User: The target is a DUF4279 domain-containing protein from Microbacteriaceae.

Target sequence: MIQSGRASLTVVSTETDPALISEILGLVPTRVALRGSVRRSGRPLEHNVWTIDVEQSPNADADADETGTQALRDLVTGARPAIGKLSRLPDDCDAKIWWSADSDSTQGGFVLRAELAASIAELGVDVYATVYLEGGESTEAEQ

Starting binder sequence: GKRYILIETYPVGEGVKEVEVFINDEDGNTLSEDSARFPSSLFSKNTEREIQQLGLENPVDSAEELMERIREFLAAQ

Folding the sequences together gives this model.
Amino acid sequence: MIQSGRASLTVVSTETDPALISEILGLVPTRVALRGSVRRSGRPLEHNVWTIDVEQSPNADADADETGTQALRDLVTGARPAIGKLSRLPDDCDAKIWWSADSDSTQGGFVLRAELAASIAELGVDVYATVYLEGGESTEAEQ
Amino acid sequence: GKRYILIETYPVGEGVKEVEVFINDEDGNTLSEDSARFPSSLFSKNTEREIQQLGLENPVDSAEELMERIREFLAAQ
């Protein structure tokens, strides 16, 4: 069963200032990184990065997320001001949602409610999903 | 056309994980792919999430190029 997760709305761009992305979308990012800045790997970023991150902890109220999609739902709800506005971003911008979920079992079932799916469609952005499972990992003997 | 970057990390033996990178078109045809194996000791849930983040933040034209980013990240751990 999905117990925790995180979701992010990320916009990358080669030329567009993250402040302009915030202005166009009407959203405040949780993280910004500029093209050319250097990380621990030593490689400079090739794009500006504008991100809103939402995290669901394992201790989250279970009554609040019986669908397993709490982080994704919270992100999409918070991103509602950007509905109809992603298409206004300059052409060098690329926007994606990433949703990561953690299951405590060999299956990671979730319920994508119709109203959440409709909100994602109105926002106009693809969702990349990764579900991490427990207890069902392959062993060498299965190779 | 629009391209989709997919990264999969999974165990393939004792102490070994495989990372696969796919760049697919809108119809699901694979345009580029690469794979590499690494010691499982390099991975945690956080590491696997950061690898996904690399794919999102570094739109590249080839799977080999993204794999090189992944190798650099893992080497810096």
């Amino acid at each position: 069963m999905i117990q925790s997760g995180r979701a992010s709305l990320t916009v990358v761009s080669t030329e567009t200032d993250p402040a302009l992305i915030s202005e166009i979308l009407g959203l405040v990012p949780t993280r910004v990184a500029l093209r050319g800045s250097v990380r621990r790997s030593g490689r400079p970023l090739e794009h500006n990065v504008w991100t809103i991150d939402v995290e669901q902890s394992p201790n989250a109220d279970a009554d609040a997320d019986e669908t397993g999609t709490q982080a994704l739902r919270d992100l999409v709800t918070g991103a509602r001001p950007a509905i109809g506005k992603l298409s206004r971003l300059p052409d060098d911008c690329d926007a994606k949602i990433w949703w990561s979920a953690d299951s405590d079992s060999t299956q990671g079932g979730f319920v994508l409610r119709a109203e959440l799916a409709a909100s994602i469609a109105e926002l106009g952005v693809d969702v990349y999903a990764t579900v991490y499972l427990e207890g069902g990992e392959s062993t060498e003997a299965e190779q | 056309g629009k391209r989709y970057i997919l990264i999969e990390t999974y165990p393939v033996g004792e102490g070994v994980k495989e990372v696969e990178v796919f760049i697919n078109d809108e119809d699901g045809n694979t345009l580029s792919e690469d794979s590499a194996r690494f010691p499982s000791s390099l991975f945690s849930k956080n590491t696997e999430r950061e690898i996904q983040q690399l794919g999102l933040e570094n739109p590249v034209d080839s799977a080999e190029e993204l794999m090189e980013r992944i190798r650099e990240f893992l080497a810096a751990q």

All structures and binding effects discussed here are inferred by computation rather than observed.

Does the binder's I5T+F73L mutant gain or lose affinity compared with the starting design?

Expert: It is predicted to gain affinity and becomes the running best. Binder T5, in the first strand, grazes target Y128 just as I5 does. In the second helix, L73 brushes target R40, whereas F73 has no lasting contact. Binder L56 also stops packing against target K96. These contacts do not explain the gain, and neither replacement can be credited alone.

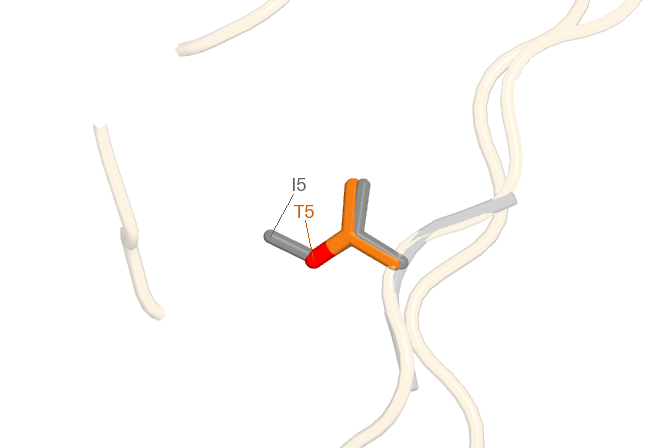
I5T is shown with the old side chain gray and the new one orange; target residues, blue in these close-ups, are too distant to appear. Throughout, dashed lines are the polar contacts of just the one model drawn; the text goes by what most predictions agree on, which may be fewer bonds.

User: Does K17P+E50H sacrifice binding strength?

Expert: Yes, predicted strength falls sharply, and no reliable pose emerges. In the running best, binder K17 in the second strand forms a salt bridge with target E140, and E50 in the first helix forms one with target R40. Both charges are removed, and proline may also disrupt the strand.

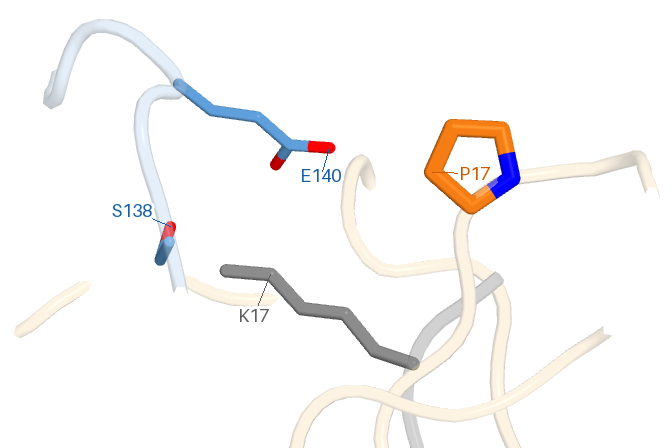
K17P is overlaid on the earlier design's pose, near target S138 and E140.

User: Does L56F+E72Q reduce how well the binder holds onto the target?

Expert: Yes, the modelled hold is reduced. Binder L56, in the first helix, rests on target W98 and Y128. F56 also reaches target T10, K96 and I97 and hydrogen-bonds to K96 through the backbone, while binder Q52 gains packing on target T130. However, binder Q72 only skims target S41 and R43, giving up E72's salt bridge with R43. That loss may outweigh the extra packing.

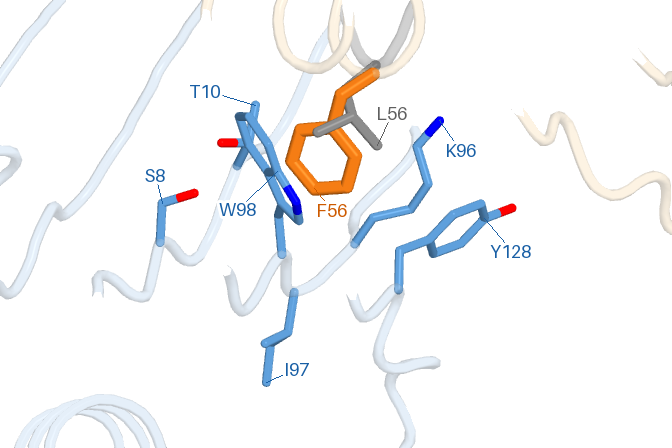
L56F is shown with target T10, K96, I97, W98 and Y128.

User: Does binding get worse or better with K45Y?

Expert: Much worse, according to the prediction, with no dependable placement on the target. Binder K45, in the first helix, forms a salt bridge with target D102. Tyrosine is bulky and uncharged, so the result suggests that this charge pair helps anchor the binder.

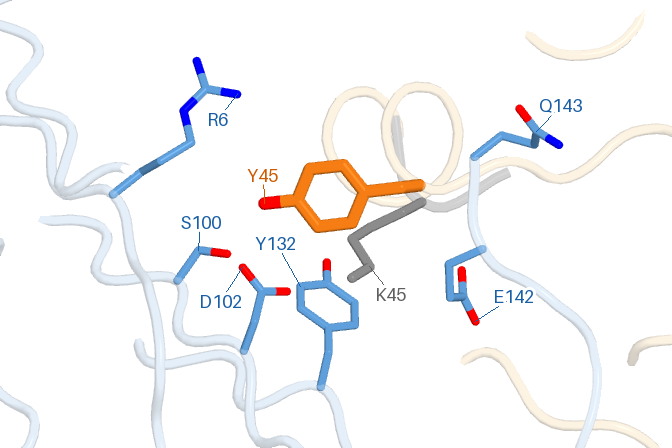
K45Y is overlaid on the earlier design's pose, near target R6, S100, D102 and Y132.

User: Is the N58Q mutant likely to gain or lose affinity?

Expert: It is predicted to gain affinity and becomes the running best. Binder N58, in the loop between the helices, only grazes target H47. Q58 packs against target L45 and H47 and hydrogen-bonds to the backbone of E46 and H47, so one extra methylene apparently brings the amide within reach. Binder L56 also gains a backbone hydrogen bond to target K96, and binder A76 settles against target R40.

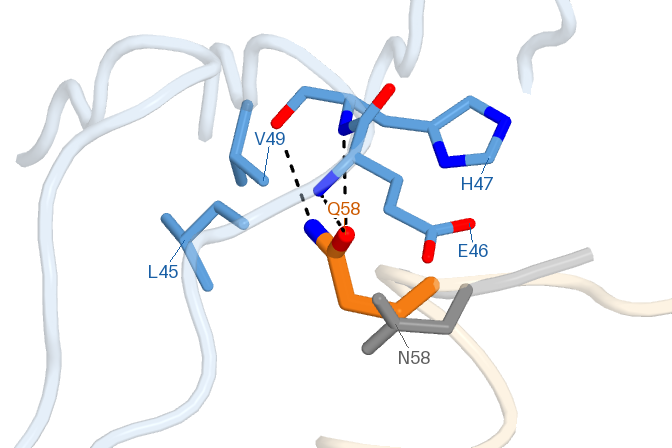
N58Q is shown with target L45, E46, H47 and V49.

User: Does the N46D mutant gain or lose affinity compared with the running best?

Expert: Neither; predicted affinity is about the same, and the running best keeps N46. This position in the binder's first helix has no persistent target contact with either side chain, which may explain the tolerance. Elsewhere, binder A76 trades packing on target R40 for a backbone hydrogen bond to it, and binder R49 stops packing on target R6.

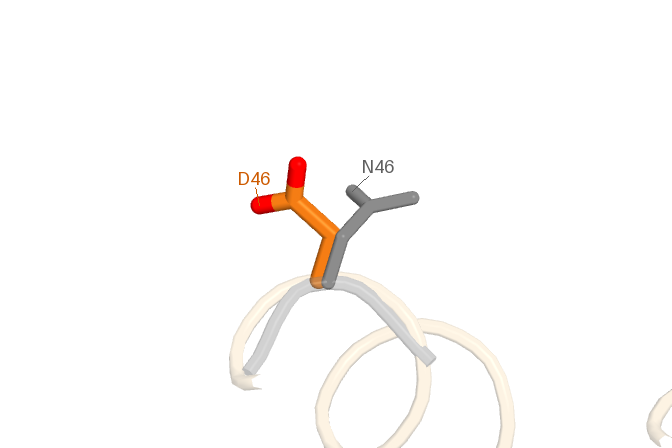
N46D is shown with no target residue close enough to draw.

User: Does K45E+E72F sacrifice binding strength?

Expert: Yes, a great deal of predicted strength is lost, and the pose is unresolved. Binder K45 pairs with target D102, and binder E72 with target R43. The mutant reverses the first charge and removes the second. This fits the earlier sensitivity of position 45, though the two effects cannot be separated.

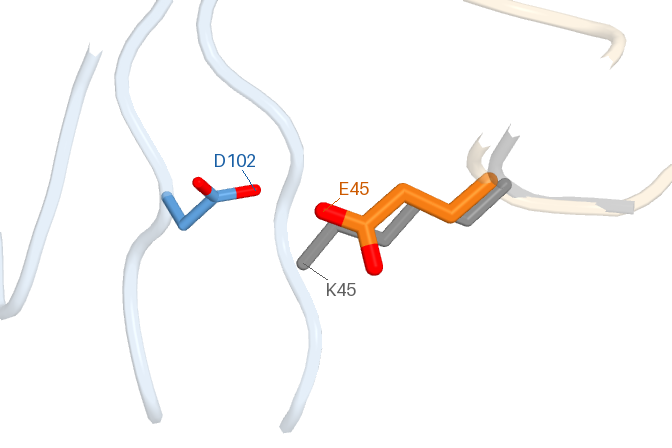
K45E is overlaid on the earlier design's pose, near target D102.

User: Does Q52R+L73A loosen the binder's hold?

Expert: Yes, the computed hold is much weaker, and the binder shifts position. Binder Q52 packs on target W98 and T130, whereas R52 leaves W98 and lies against T130 and Y132. Binder L73 brushes target S41, and A73 brushes R40 instead. Binder L56 loses its backbone hydrogen bond to target K96. Arginine may be too long here, or alanine may leave the second helix less well supported.

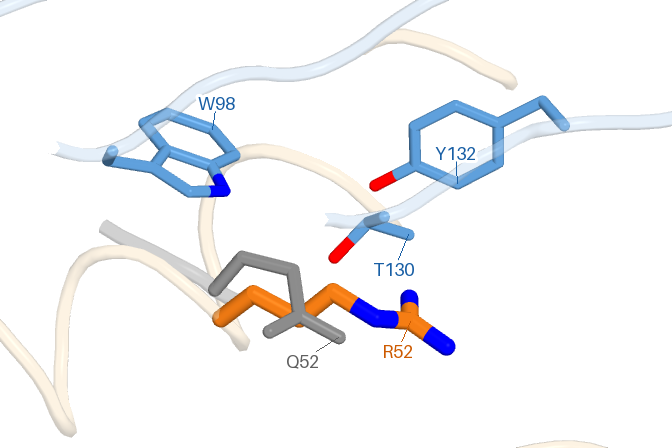
Q52R is shown with target W98, T130 and Y132.

User: Is binding worse or better with Q58I?

Expert: Far worse, the prediction indicates. Binder Q58 packs on target L45 and H47 and bonds to the backbone of E46 and H47, but I58 keeps no stable contact. Binder L56 also loses its bond to target K96, and binder P59 comes away from target V12. Isoleucine has no amide, so Q58's hydrogen bonds plausibly hold the neighboring residues in place too.

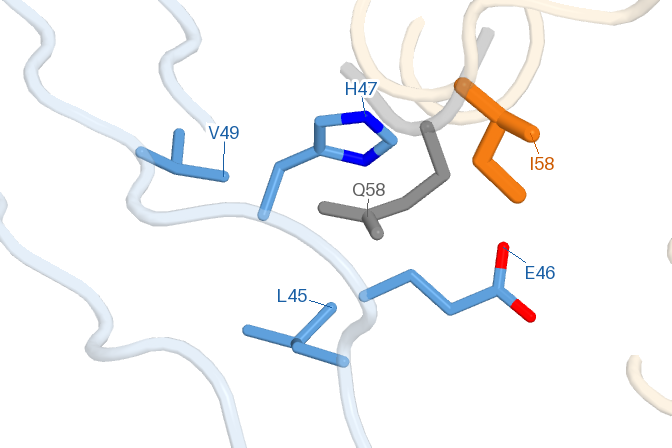
Q58I is shown with target L45, E46, H47 and V49.

User: Is Q53Y+Q58H likely to gain or lose affinity?

Expert: It is expected to lose affinity heavily, and no convincing pose is found. Binder Q53, in the first helix, packs on target W98, while binder Q58 bonds to the backbone of target E46 and H47. Tyrosine may crowd the first site, and histidine's rigid ring may not reproduce glutamine's geometry at the second.

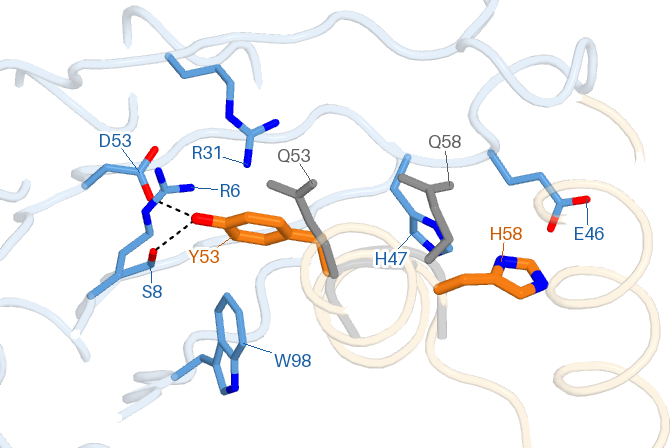
Q53Y+Q58H is shown with target R6, R31, E46, H47 and W98.

User: Does the Y4F+R49L mutant gain or lose affinity against the running best?

Expert: It loses much of its predicted affinity, leaving the binding position uncertain. Binder Y4 packs on target D126 and Y128 and hydrogen-bonds to D126, and phenylalanine lacks the hydroxyl that probably makes that bond. Binder R49 lies against target W98 and R6 despite sharing R6's charge, and leucine has less reach. Either replacement could be responsible.

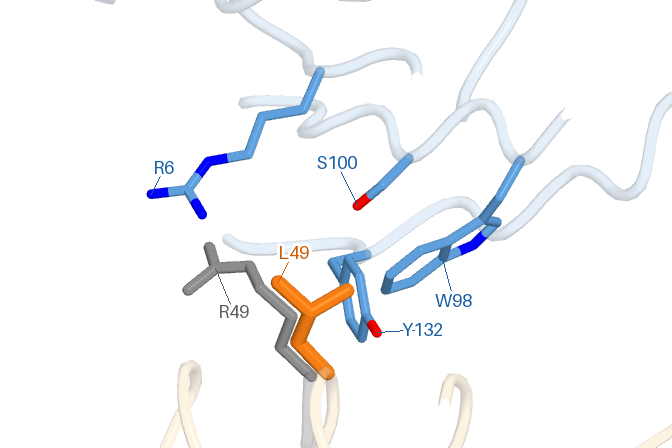
R49L is overlaid on the earlier design's pose, near target R6, W98, S100 and Y132.

User: Does Q52N+Q58N sacrifice binding strength?

Expert: Yes, modelled strength drops steeply. Binder N52 keeps Q52's packing on target W98, loses target T130 and adds a hydrogen bond to target Y132. Binder N58 merely skims target L45, E46 and H47, without Q58's packing or hydrogen bonds. Since it undoes an earlier gain, the shortening at 58 is the likelier cause.

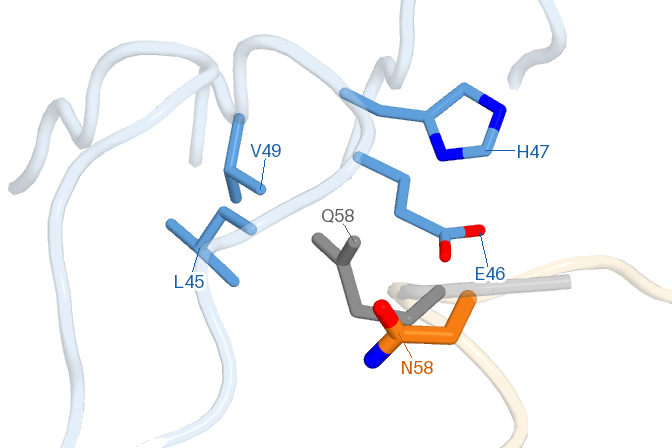
Q58N is shown with target L45, E46, H47 and V49.

User: Does Y4N+L56N reduce the hold on the target?

Expert: Yes, the predicted hold is reduced. Binder N4 packs on and hydrogen-bonds to target Y128, but loses Y4's contacts with target D126. Binder N56 still lies against target K96 and W98, yet lacks L56's packing on Y128 and backbone bond to K96. Binder A76 also leaves target R40. Small polar side chains seem to cover this aromatic surface less well.

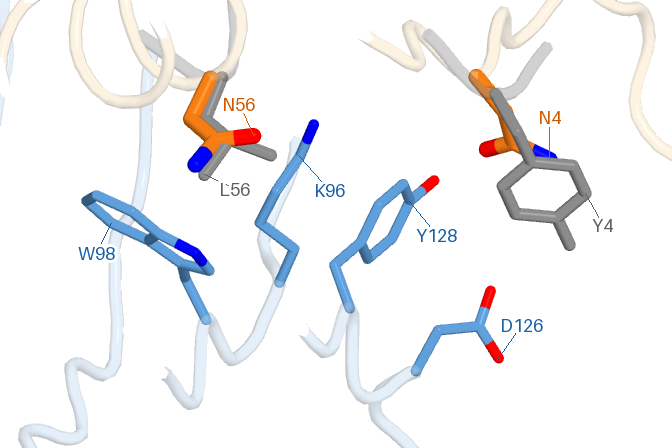
Y4N+L56N is shown with target K96, W98, D126 and Y128.

User: Does binding get worse or better with K2H?

Expert: Much worse, by prediction, and the binder finds no trustworthy pose. Binder K2, in the N-terminal loop, forms a salt bridge with target D126. Histidine is shorter and mostly neutral at physiological pH, so it probably cannot maintain that pairing.

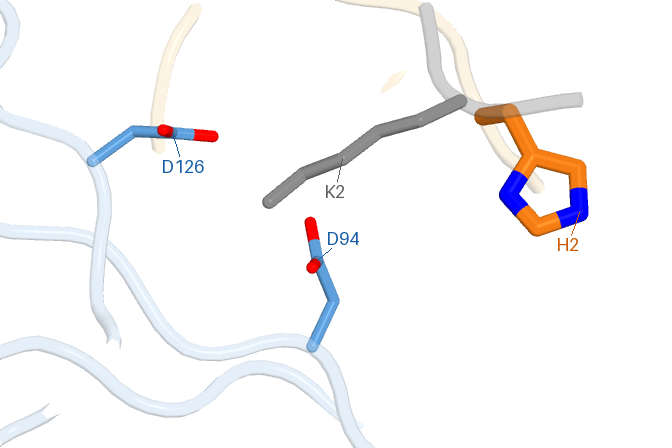
K2H is overlaid on the earlier design's pose, near target D94 and D126.

User: Is Q52D+R69Q likely to gain or lose affinity?

Expert: It is expected to gain affinity and becomes the running best. Binder D52 keeps the packing on target W98 and exchanges contact with T130 for a hydrogen bond to Y132. In the binder's second helix, Q69 still packs on target R43, shedding both R69's repulsion with it and a salt bridge with target E46. Binder E65 now pairs with R43, and binder A76 gains packing on target S41.

Relieving the repulsion is a plausible reason, but neither replacement is isolated. N52 makes the same Y132 bond in a much poorer mutant, so that bond alone guarantees nothing.

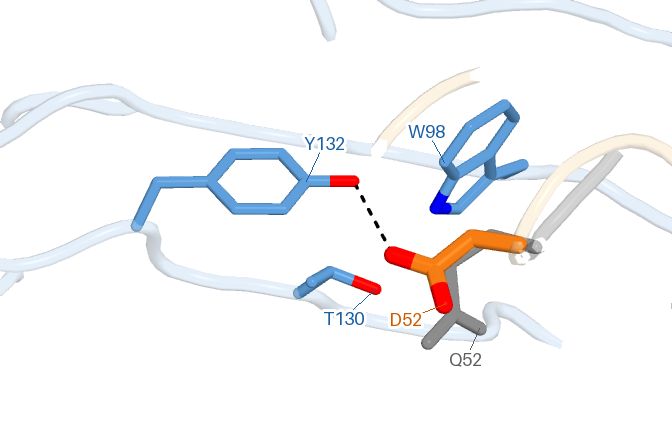
Q52D is shown with target W98, T130 and Y132.

User: Does the E48L mutant gain or lose affinity compared with the running best?

Expert: It loses predicted affinity. Binder L48, in the first helix, packs against target Y132, which E48 only grazes. However, binder K2 and Y4 both lose their contacts with target D126. The local gain seems to come at the cost of an anchor elsewhere, perhaps through a small change in how the binder sits.

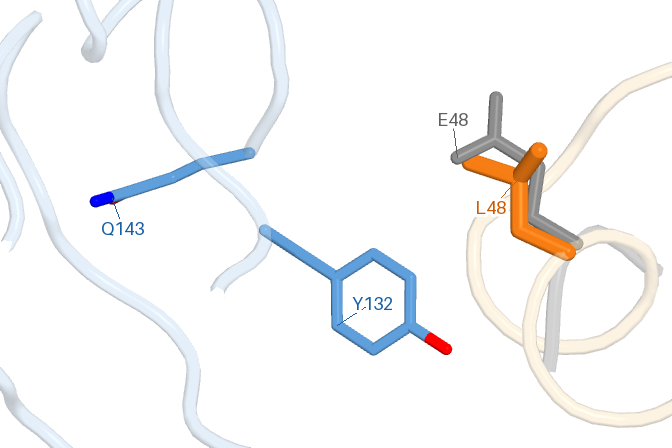
E48L is shown with target Y132 and Q143.

User: Does Q69Y+E72D sacrifice binding strength?

Expert: Yes, computed strength falls greatly, with no well-defined pose. Binder Q69 packs on target R43, and binder E72 forms a salt bridge with it. Tyrosine adds bulk, while aspartate keeps the charge but shortens the reach, so either could disturb the fit around that arginine.

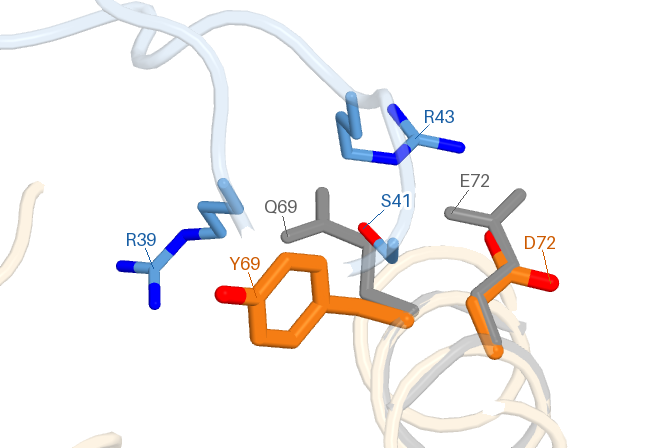
Q69Y+E72D is overlaid on the earlier design's pose, near target R39, S41 and R43.

User: Does R49K+D52E weaken the binder's hold?

Expert: Yes, the predicted hold is far weaker, and no credible pose remains. Binder R49 packs on target R6 and W98 and hydrogen-bonds to S100, while binder D52 packs on target W98 and bonds to Y132. Both replacements conserve charge, which suggests that shape matters: lysine lacks arginine's flat guanidinium group, and glutamate extends farther than aspartate.

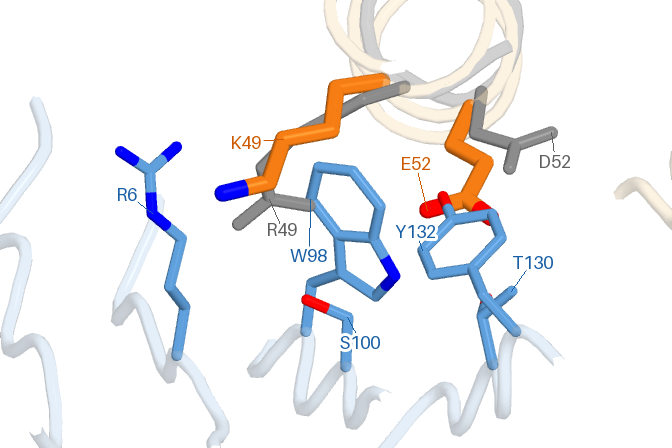
R49K+D52E is overlaid on the earlier design's pose, near target R6, W98, S100 and Y132.

User: Is binding worse or better with Q58Y+E72T?

Expert: It is predicted to be far worse. Binder Y58 packs on target R39 and L45 but lacks Q58's bonds to the backbone of E46 and H47. Binder T72 rests on target S41 without E72's salt bridge to R43. Binder K45 also loses target D102, and binder A76 leaves target R40 and S41. The new packing apparently cannot make up for these losses.

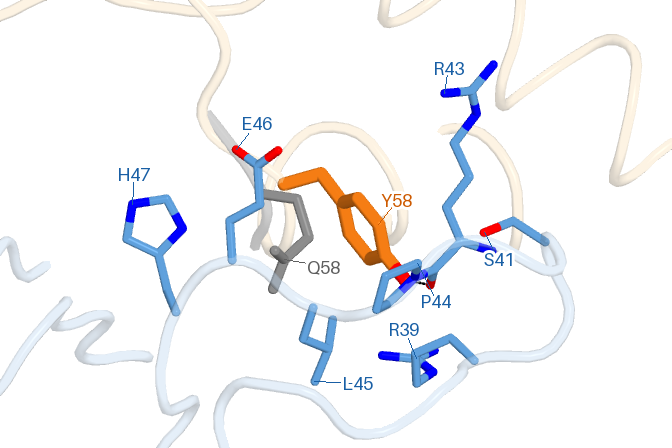
Q58Y is shown with target R39, R43, L45, E46 and H47.

User: Which design is best overall, and what does this target want from a binder?

Expert: The best carries I5T+Q52D+N58Q+R69Q+F73L. It is predicted to bind far better than the starting design, with a confidently modelled interface.

Final binder sequence: GKRYTLIETYPVGEGVKEVEVFINDEDGNTLSEDSARFPSSLFSKNTEREIDQLGLEQPVDSAEELMEQIRELLAAQ

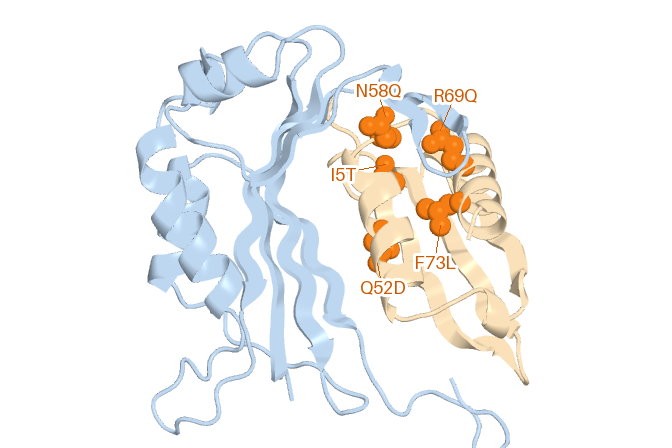
The final complex is shown with the target pale blue, the binder pale orange and the side chains that differ from the start as orange spheres.

The predictions favor glutamine at binder position 58, with an amide that reaches the backbone of target E46 and H47, and lysines at binder positions 2 and 45, facing target D126 and D102. Single replacements support all three.

The remaining preferences rest on combined replacements and are less certain. Binder R49, D52, Q53 and L56 cover target W98, with R49 and D52 bonding to target S100 and Y132, while binder Y4 engages target D126 and Y128. Around target R43, the predictions favor a neutral glutamine at binder position 69 and glutamate at 72. Binder E65 also pairs with R43, binder E57 pairs with target R31, and binder P59 and A76 add packing, although these four are never varied.

The predictions argue against removing the anchoring charges, making position 58 shorter, hydrophobic or aromatic, and assuming that side chains of equal charge are interchangeable. They also disfavor extra hydrophobic packing when it comes at the expense of established salt bridges and hydrogen bonds.